Researcher: The target is the bacterial mRNA interferase HigB: MHIISQKKLRDFWTIQPKAELDLRKWYAFVRRCHWRNSADIKAVFATASFFRGNRVVFNIGGNNFRLVVKMVYQSFRVYVRFVGTHAEYDRIDAETI

The starting binder is a nanobody, numbered sequentially along its chain: QVQLQESGGGLVQAGGSLRLSCAASGGTSSILSMAWFRQAPGKAREFAAGIITGDGRTDYEDSVKGRFTISRDNAKNTMYLQMNSLKPEDTAVYYCAALRIDLRGLGISEEYVDYWGKGTQVTVSS

The predicted pose of the binder on its target:
């Protein structure tokens, strides 16, 4: 997958260093994936949540952080929409952010 | 800091059974999946079985499917591997692994493992 962009992940772990290793692992793994649909994601990420508009929420660093992406399967692109703590995630709408 | 301690390895005859245990201690709330890897002599360390700590979903490498059963006692933070119908090809060092990411099945390779046990030897004689 082409991830857009690592900068948003880096900006987050600069202020939340505890997330860096886990976000780097997610990034490294997902870059090597070839996802055509949500079933391909669920086959490897057991706790991923799926919402309208091709939105996917990943658990990062156990249950400490949330990563929201928008999938564009036709072009194998993953758009980073949000990364934050569990508390910060509770204040956003995964479908619209 | 998470620590993993394996036990239950040993020598067994072909067709026999063993049960491995892996006790996890420390900051275990960060662990989303656990796995058993094994390393046969002269080979790479490879995924054998995995379990998701939250919902208990399990995955197995094809060569152990139907013979090995992974399980977890959430109250004790302990993972088990019940190994039945053992074959000489199952001879390996078995490693407990823990991950801070919820990868399943073939998505688990050793580069994604956060914590390793020291390993326990399993030897299956003919």
């Amino acid at each position: 997958m082409h991830i857009i962009s690592q900068k948003k992940l880096r900006d987050f772990w600069t202020i939340q260093p505890k997330a860096e290793l886990d976000l780097r692992k997610w990034y490294a793994f997902v870059r090597r994936c070839h996802w055509r649909n949500s079933a391909d994601i669920k086959a490897v990420f057991a706790t991923a949540s799926f919402f309208r508009g091709n939105r996917v929420v990943f658990n990062i660093g156990g249950n400490n952080f949330r990563l929201v992406v928008k999938m564009v399967y036709q072009s194998f692109r993953v758009y980073v929409r949000f990364v934050g703590t569990h508390a910060e995630y509770d204040r956003i709408d995964a479908e619209t952010i | 800091q998470v620590q993993l301690q394996e036990s239950g390895g040993g020598l067994v005859q072909a067709g026999g059974s063993l049960r491995l245990s892996c006790a996890a201690s420390g900051g275990t709330s960060s662990i989303l999946s656990m796995a058993w890897f094994r390393q046969a002599p002269g080979k790479a360390r490879e995924f054998a079985a995995g379990i998701i700590t939250g919902d208990g979903r399990t995955d197995y490498e094809d060569s152990v499917k139907g013979r090995f059963t992974i399980s977890r006692d959430n109250a004790k933070n302990t993972m088990y591997l019940q190994m039945n119908s053992l074959k000489p090809e199952d001879t390996a060092v078995y490693y407990c692994a823990a991950l801070r990411i919820d990868l399943r099945g073939l998505g688990i390779s050793e580069e994604y493992v956060d914590y390793w046990g020291k390993g326990t030897q399993v030897t299956v004689s003919s």

How does it sit?

Modeller: Mostly through CDR3. Binder I101, L103 and Y112 cover the target's W26, F29 and F45, while D102 and R104 pair with its backbone at A46 and V44. Binder R100, E111 and D114 form salt bridges with target D22, R32 and K25, respectively. All structures and binding effects here are computed, not measured.

Researcher: In the first round, binder S30 grazes target G62, while Y112 lies against F29 and hydrogen-bonds to R32. Is S30K with Y112R neutral for binding?

Modeller: No, it's predicted to be detrimental, with no reliable pose. Added positive charge near target K25 and R32 may be unwelcome, though neither substitution is isolated.

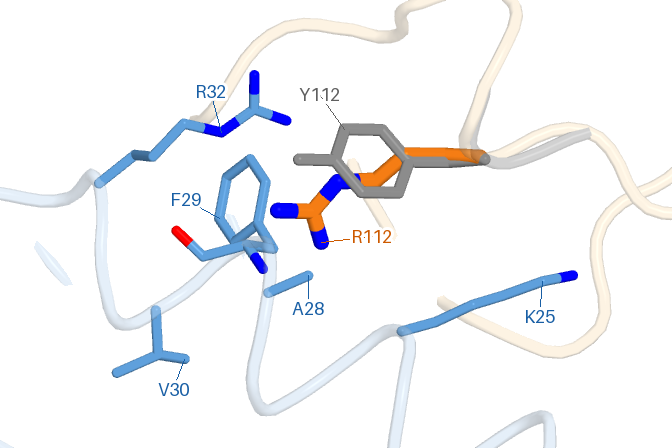
Y112R overlaid on the earlier pose near target K25, F29 and R32, with the old side chain gray, the new one orange and target residues blue. The close-ups each come from a single predicted structure, whose polar contacts are dashed; only those that persist from model to model count as bonds in the text.

Researcher: Binder R100 pairs with target D22, D102 hydrogen-bonds to A46 and T47, and G107 brushes F29. Should R100K, D102E and G107F together enhance or reduce affinity?

Modeller: They're expected to reduce it, and the placement becomes uncertain. The charges are conserved, so altered reach or bulk may be responsible.

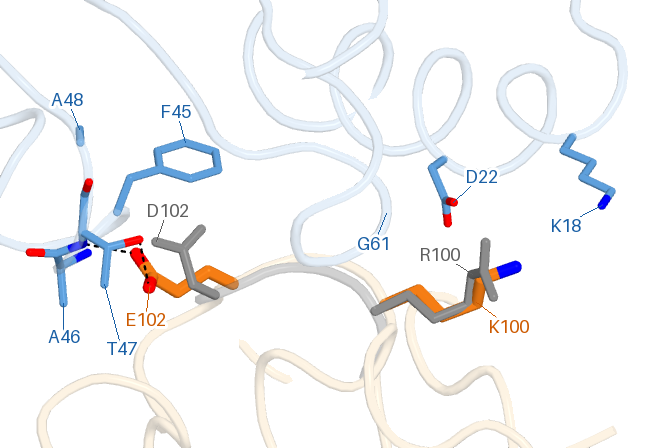
D102E and R100K near target D22, A46 and T47.

Researcher: Back on the starting design, G54 has no steady contact, I101 touches target W26 and F45, and Y112 meets F29 and R32. Do G54S, I101F and Y112F reduce binding?

Modeller: No, predicted binding increases, making this the template, the design subsequent rounds build on. S54 grazes target T47, F101 lies against D22, K25 and W26, and F112 against K25 and F29. The rings plausibly cover this helix better, but the credit is shared.

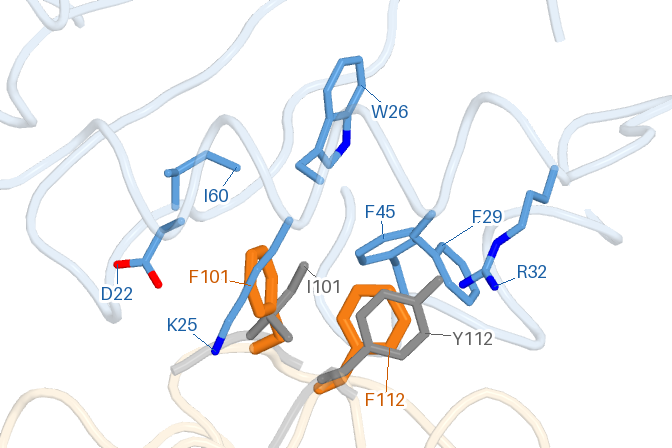
I101F and Y112F beside target D22, K25, W26 and F29.

Researcher: Binder R100 has its salt bridge to target D22 and a backbone bond to G62, but sits near the like-charged K25. Does R100S weaken the interaction?

Modeller: Yes, greatly in the prediction, leaving no dependable pose. Serine cannot make the salt bridge, which apparently outweighs any repulsion.

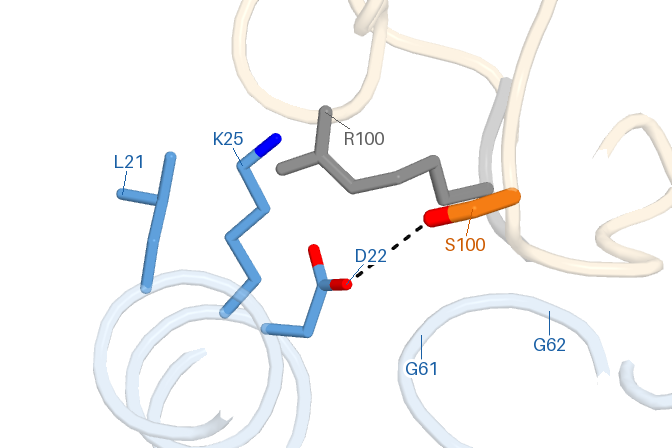
R100S near target D22, K25 and G62.

Researcher: Binder L103 touches target F29, V44 and F45; R104 touches A43 and A46 and bonds to V44's backbone; F112 covers K25 and F29. Are L103W, R104P and F112M neutral together?

Modeller: No, they're predicted to be highly detrimental, and the pose is unresolved. Proline lacks a backbone NH, tryptophan may crowd the site and methionine removes a ring. Any could contribute.

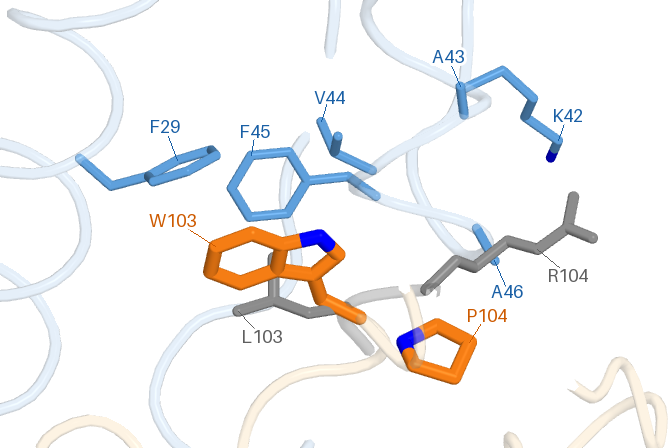
L103W and R104P near target F29, V44, F45 and A46.

Researcher: Binder D102 lies along target F45 to T47, L106 has no steady partner, and F112 rests on K25 and F29. Do D102N, L106F and F112D enhance or reduce affinity?

Modeller: A large reduction is expected, with no trustworthy pose. Putting a carboxylate against F29 is one suspect among the changes.

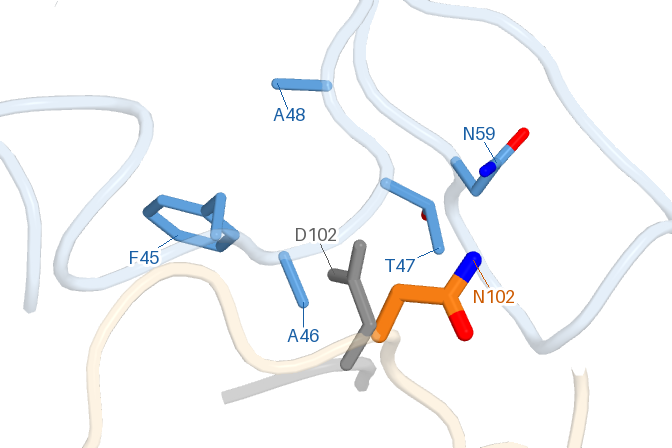
D102N overlaid on the earlier pose near target F45, A46 and T47.

Researcher: Binder D102 hydrogen-bonds to target A46 and T47. Does D102A alone reduce binding?

Modeller: No, modelled binding increases, and it joins the template. A102 keeps the backbone bond to A46 and touches T47, while binder F101 gains target F45 and I60. The aspartate's bonds may not have repaid the cost of stripping water from its charge.

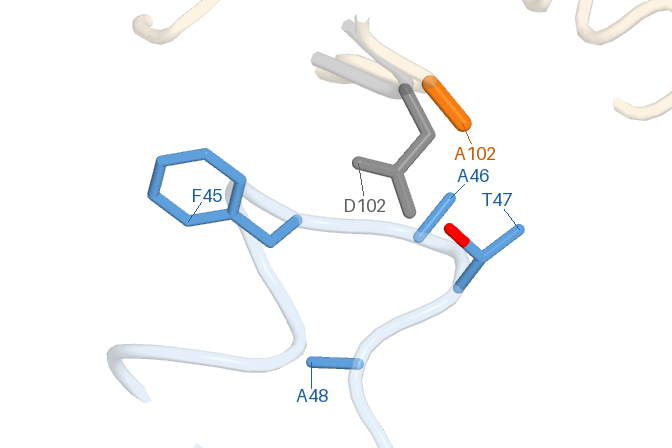
D102A beside target F45, A46 and T47.

Researcher: Binder D114 forms a salt bridge with target K25 but is close to D22. Does D114N weaken the interaction?

Modeller: No, the predicted interaction tightens, so it's kept. N114 hydrogen-bonds to D22, and binder V113's backbone now bonds to K25, although F101 loses I60. The amide probably turns a repulsion into a favorable contact.

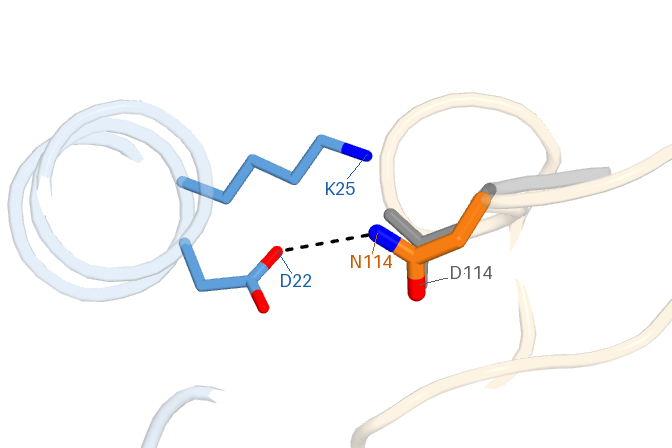
D114N beside target D22 and K25.

Researcher: Binder L32 rests on target G62, and S109 has no steady contact. Is L32N with S109I neutral?

Modeller: No, the pair is predicted to be beneficial and enters the template. N32 only skims target G62 and N63, while I109 lies against F29. Binder F101 regains I60 but leaves K25, and R100 loses its backbone bond to G62. Extra cover on F29 could explain the gain, though it isn't tested separately.

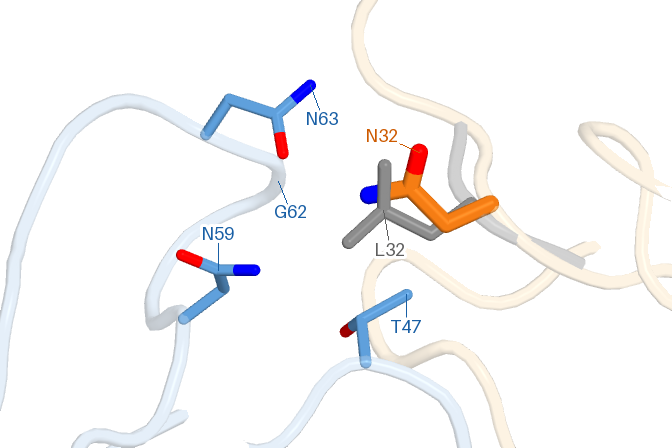
L32N near target G62 and N63.

Researcher: Binder S30 grazes target G62, and G107 brushes F29 and V44. Do S30I and G107A enhance or reduce affinity?

Modeller: They're expected to reduce it. I30 skims G62 and N64. A107 presses on F29 and V44, but binder L103 loses V44, so the methyl may displace useful packing.

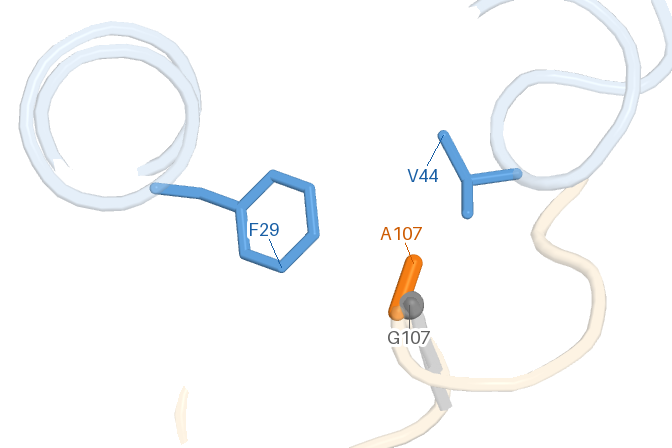
G107A beside target F29 and V44.

Researcher: Binder F101 touches target D22, W26, F45 and I60. Does F101N reduce binding?

Modeller: Yes, sharply in the prediction. N101 bonds to G61's backbone, but the ring's packing is gone, as is binder V113's bond to K25. A small amide seems a poor filler for this largely hydrophobic site.

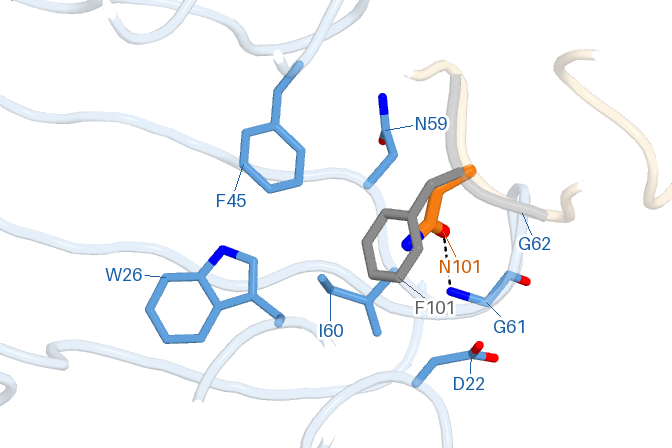
F101N among target W26, F45, I60 and G61.

Researcher: Binder I52 rests on target A46, L106 grazes F29, and G107 brushes F29 and V44. Do I52R, L106Y and G107V weaken the interaction?

Modeller: Yes, the modelled interaction weakens greatly. R52 still meets A46, Y106 skims V44 and V107 presses on it. Binder F101 regains K25, but R104 loses A46 and I109 loses F29, suggesting that added bulk shifts the loop.

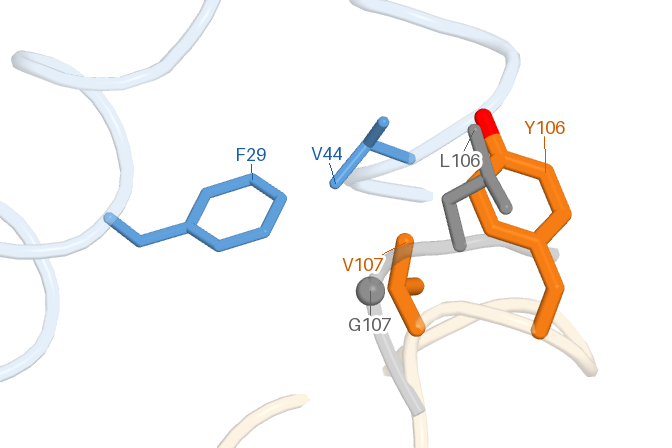
G107V and L106Y near target F29 and V44.

Researcher: Binder S30 makes only light contact with target G62. Is S30I neutral on its own?

Modeller: No, it's predicted to be detrimental. I30 merely skims G61, G62 and N64, and those contacts don't explain the loss. It also means G107A can't simply be blamed for the earlier pair's result.

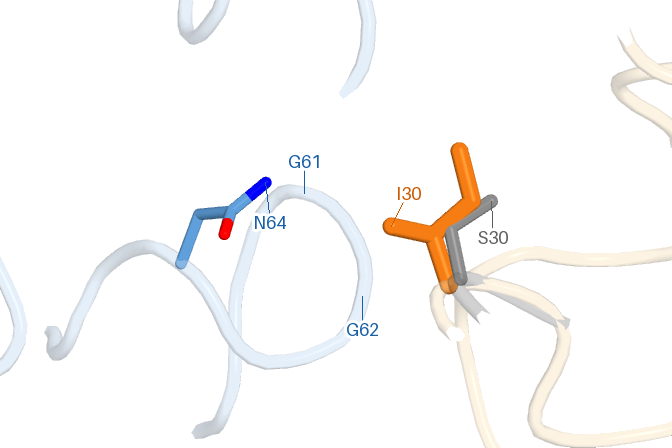
S30I near target G61, G62 and N64.

Researcher: Binder F112 covers target K25 and F29. Does F112G enhance or reduce affinity?

Modeller: It's expected to reduce it greatly, with no credible pose. Glycine removes the ring and loosens the backbone, consistent with F112 acting as an anchor.

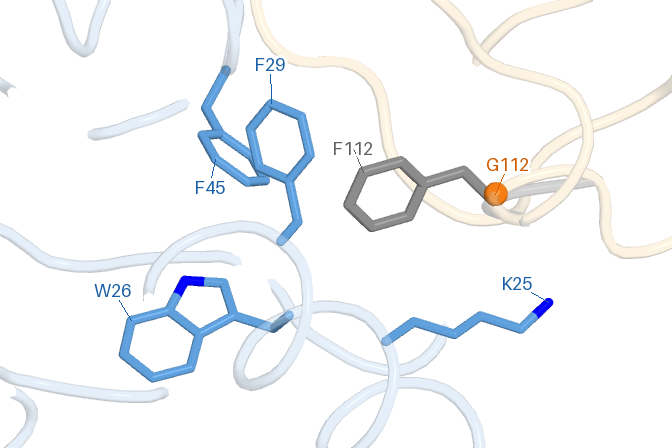
F112G overlaid on the earlier pose near target K25, W26 and F29.

Researcher: Binder G107 lightly touches target F29 and V44. Does G107S reduce binding?

Modeller: Yes, predicted binding falls. Yet S107 packs against both and bonds to V44's backbone, and binder N32 gains a bond to G62. The contacts don't account for it; perhaps the loop needs a conformation that glycine adopts most easily.

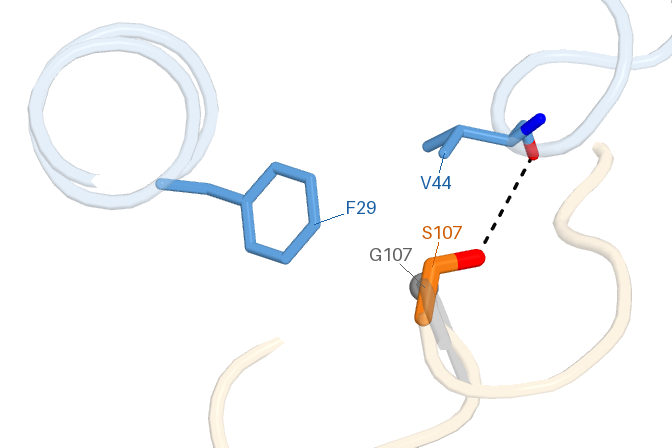
G107S beside target F29 and V44.

Researcher: Binder V113 bonds to target K25 through its backbone. Does V113F weaken the interaction?

Modeller: Yes, severely in the prediction, and no convincing pose emerges. Phenylalanine could make the same backbone bond, so its bulk may instead disturb the loop's shape.

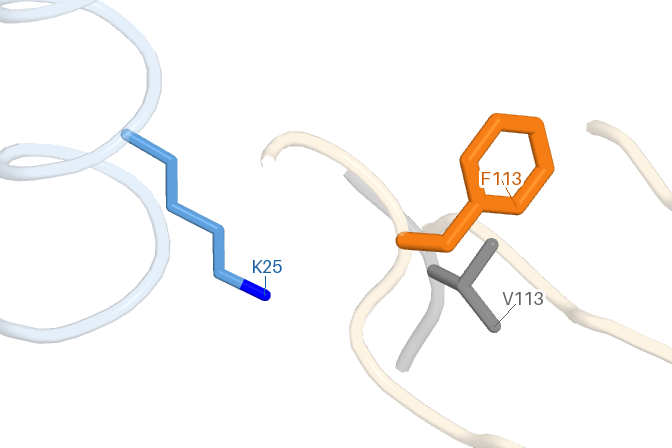
V113F near target K25.

Researcher: Which design comes out best overall?

Modeller: The template carrying L32N, G54S, I101F, D102A, S109I, Y112F and D114N. Its modelled interface is confident, and it is predicted to bind far better than the start: QVQLQESGGGLVQAGGSLRLSCAASGGTSSINSMAWFRQAPGKAREFAAGIITSDGRTDYEDSVKGRFTISRDNAKNTMYLQMNSLKPEDTAVYYCAALRFALRGLGIIEEFVNYWGKGTQVTVSS

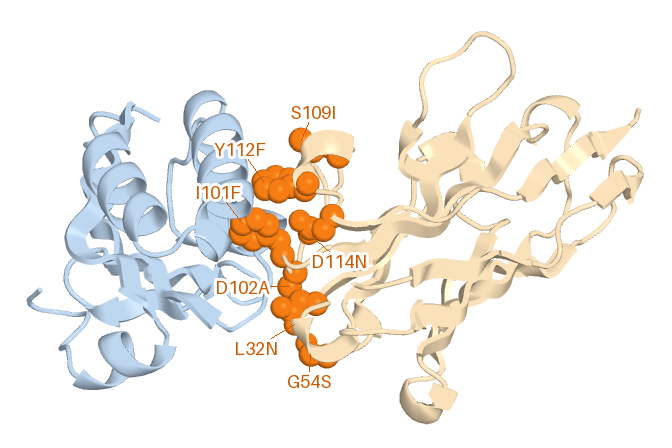
The whole final complex, with the target pale blue, the binder pale orange and side chains that differ from the start as orange spheres.

Researcher: So what does this target want from a binder?

Modeller: The predictions favor hydrophobic cover from CDR3: phenylalanine at 101 against target W26, F45 and I60, an aromatic ring at 112 against K25 and F29, and aliphatic L103 and I109 on V44, F45 and F29. Alanine suits 102, which, along with R104, pairs backbone to backbone with target A46 and V44. Target D22 is best met by arginine at 100 and a neutral amide at 114, while K25 bonds to the binder's backbone at 111 and 113.

They disfavor shortening R100, stripping the ring from 101 or 112, and adding bulk at 30 or 113. Every design replacing G107 also fares worse, even with new contacts, so glycine is the favored choice there.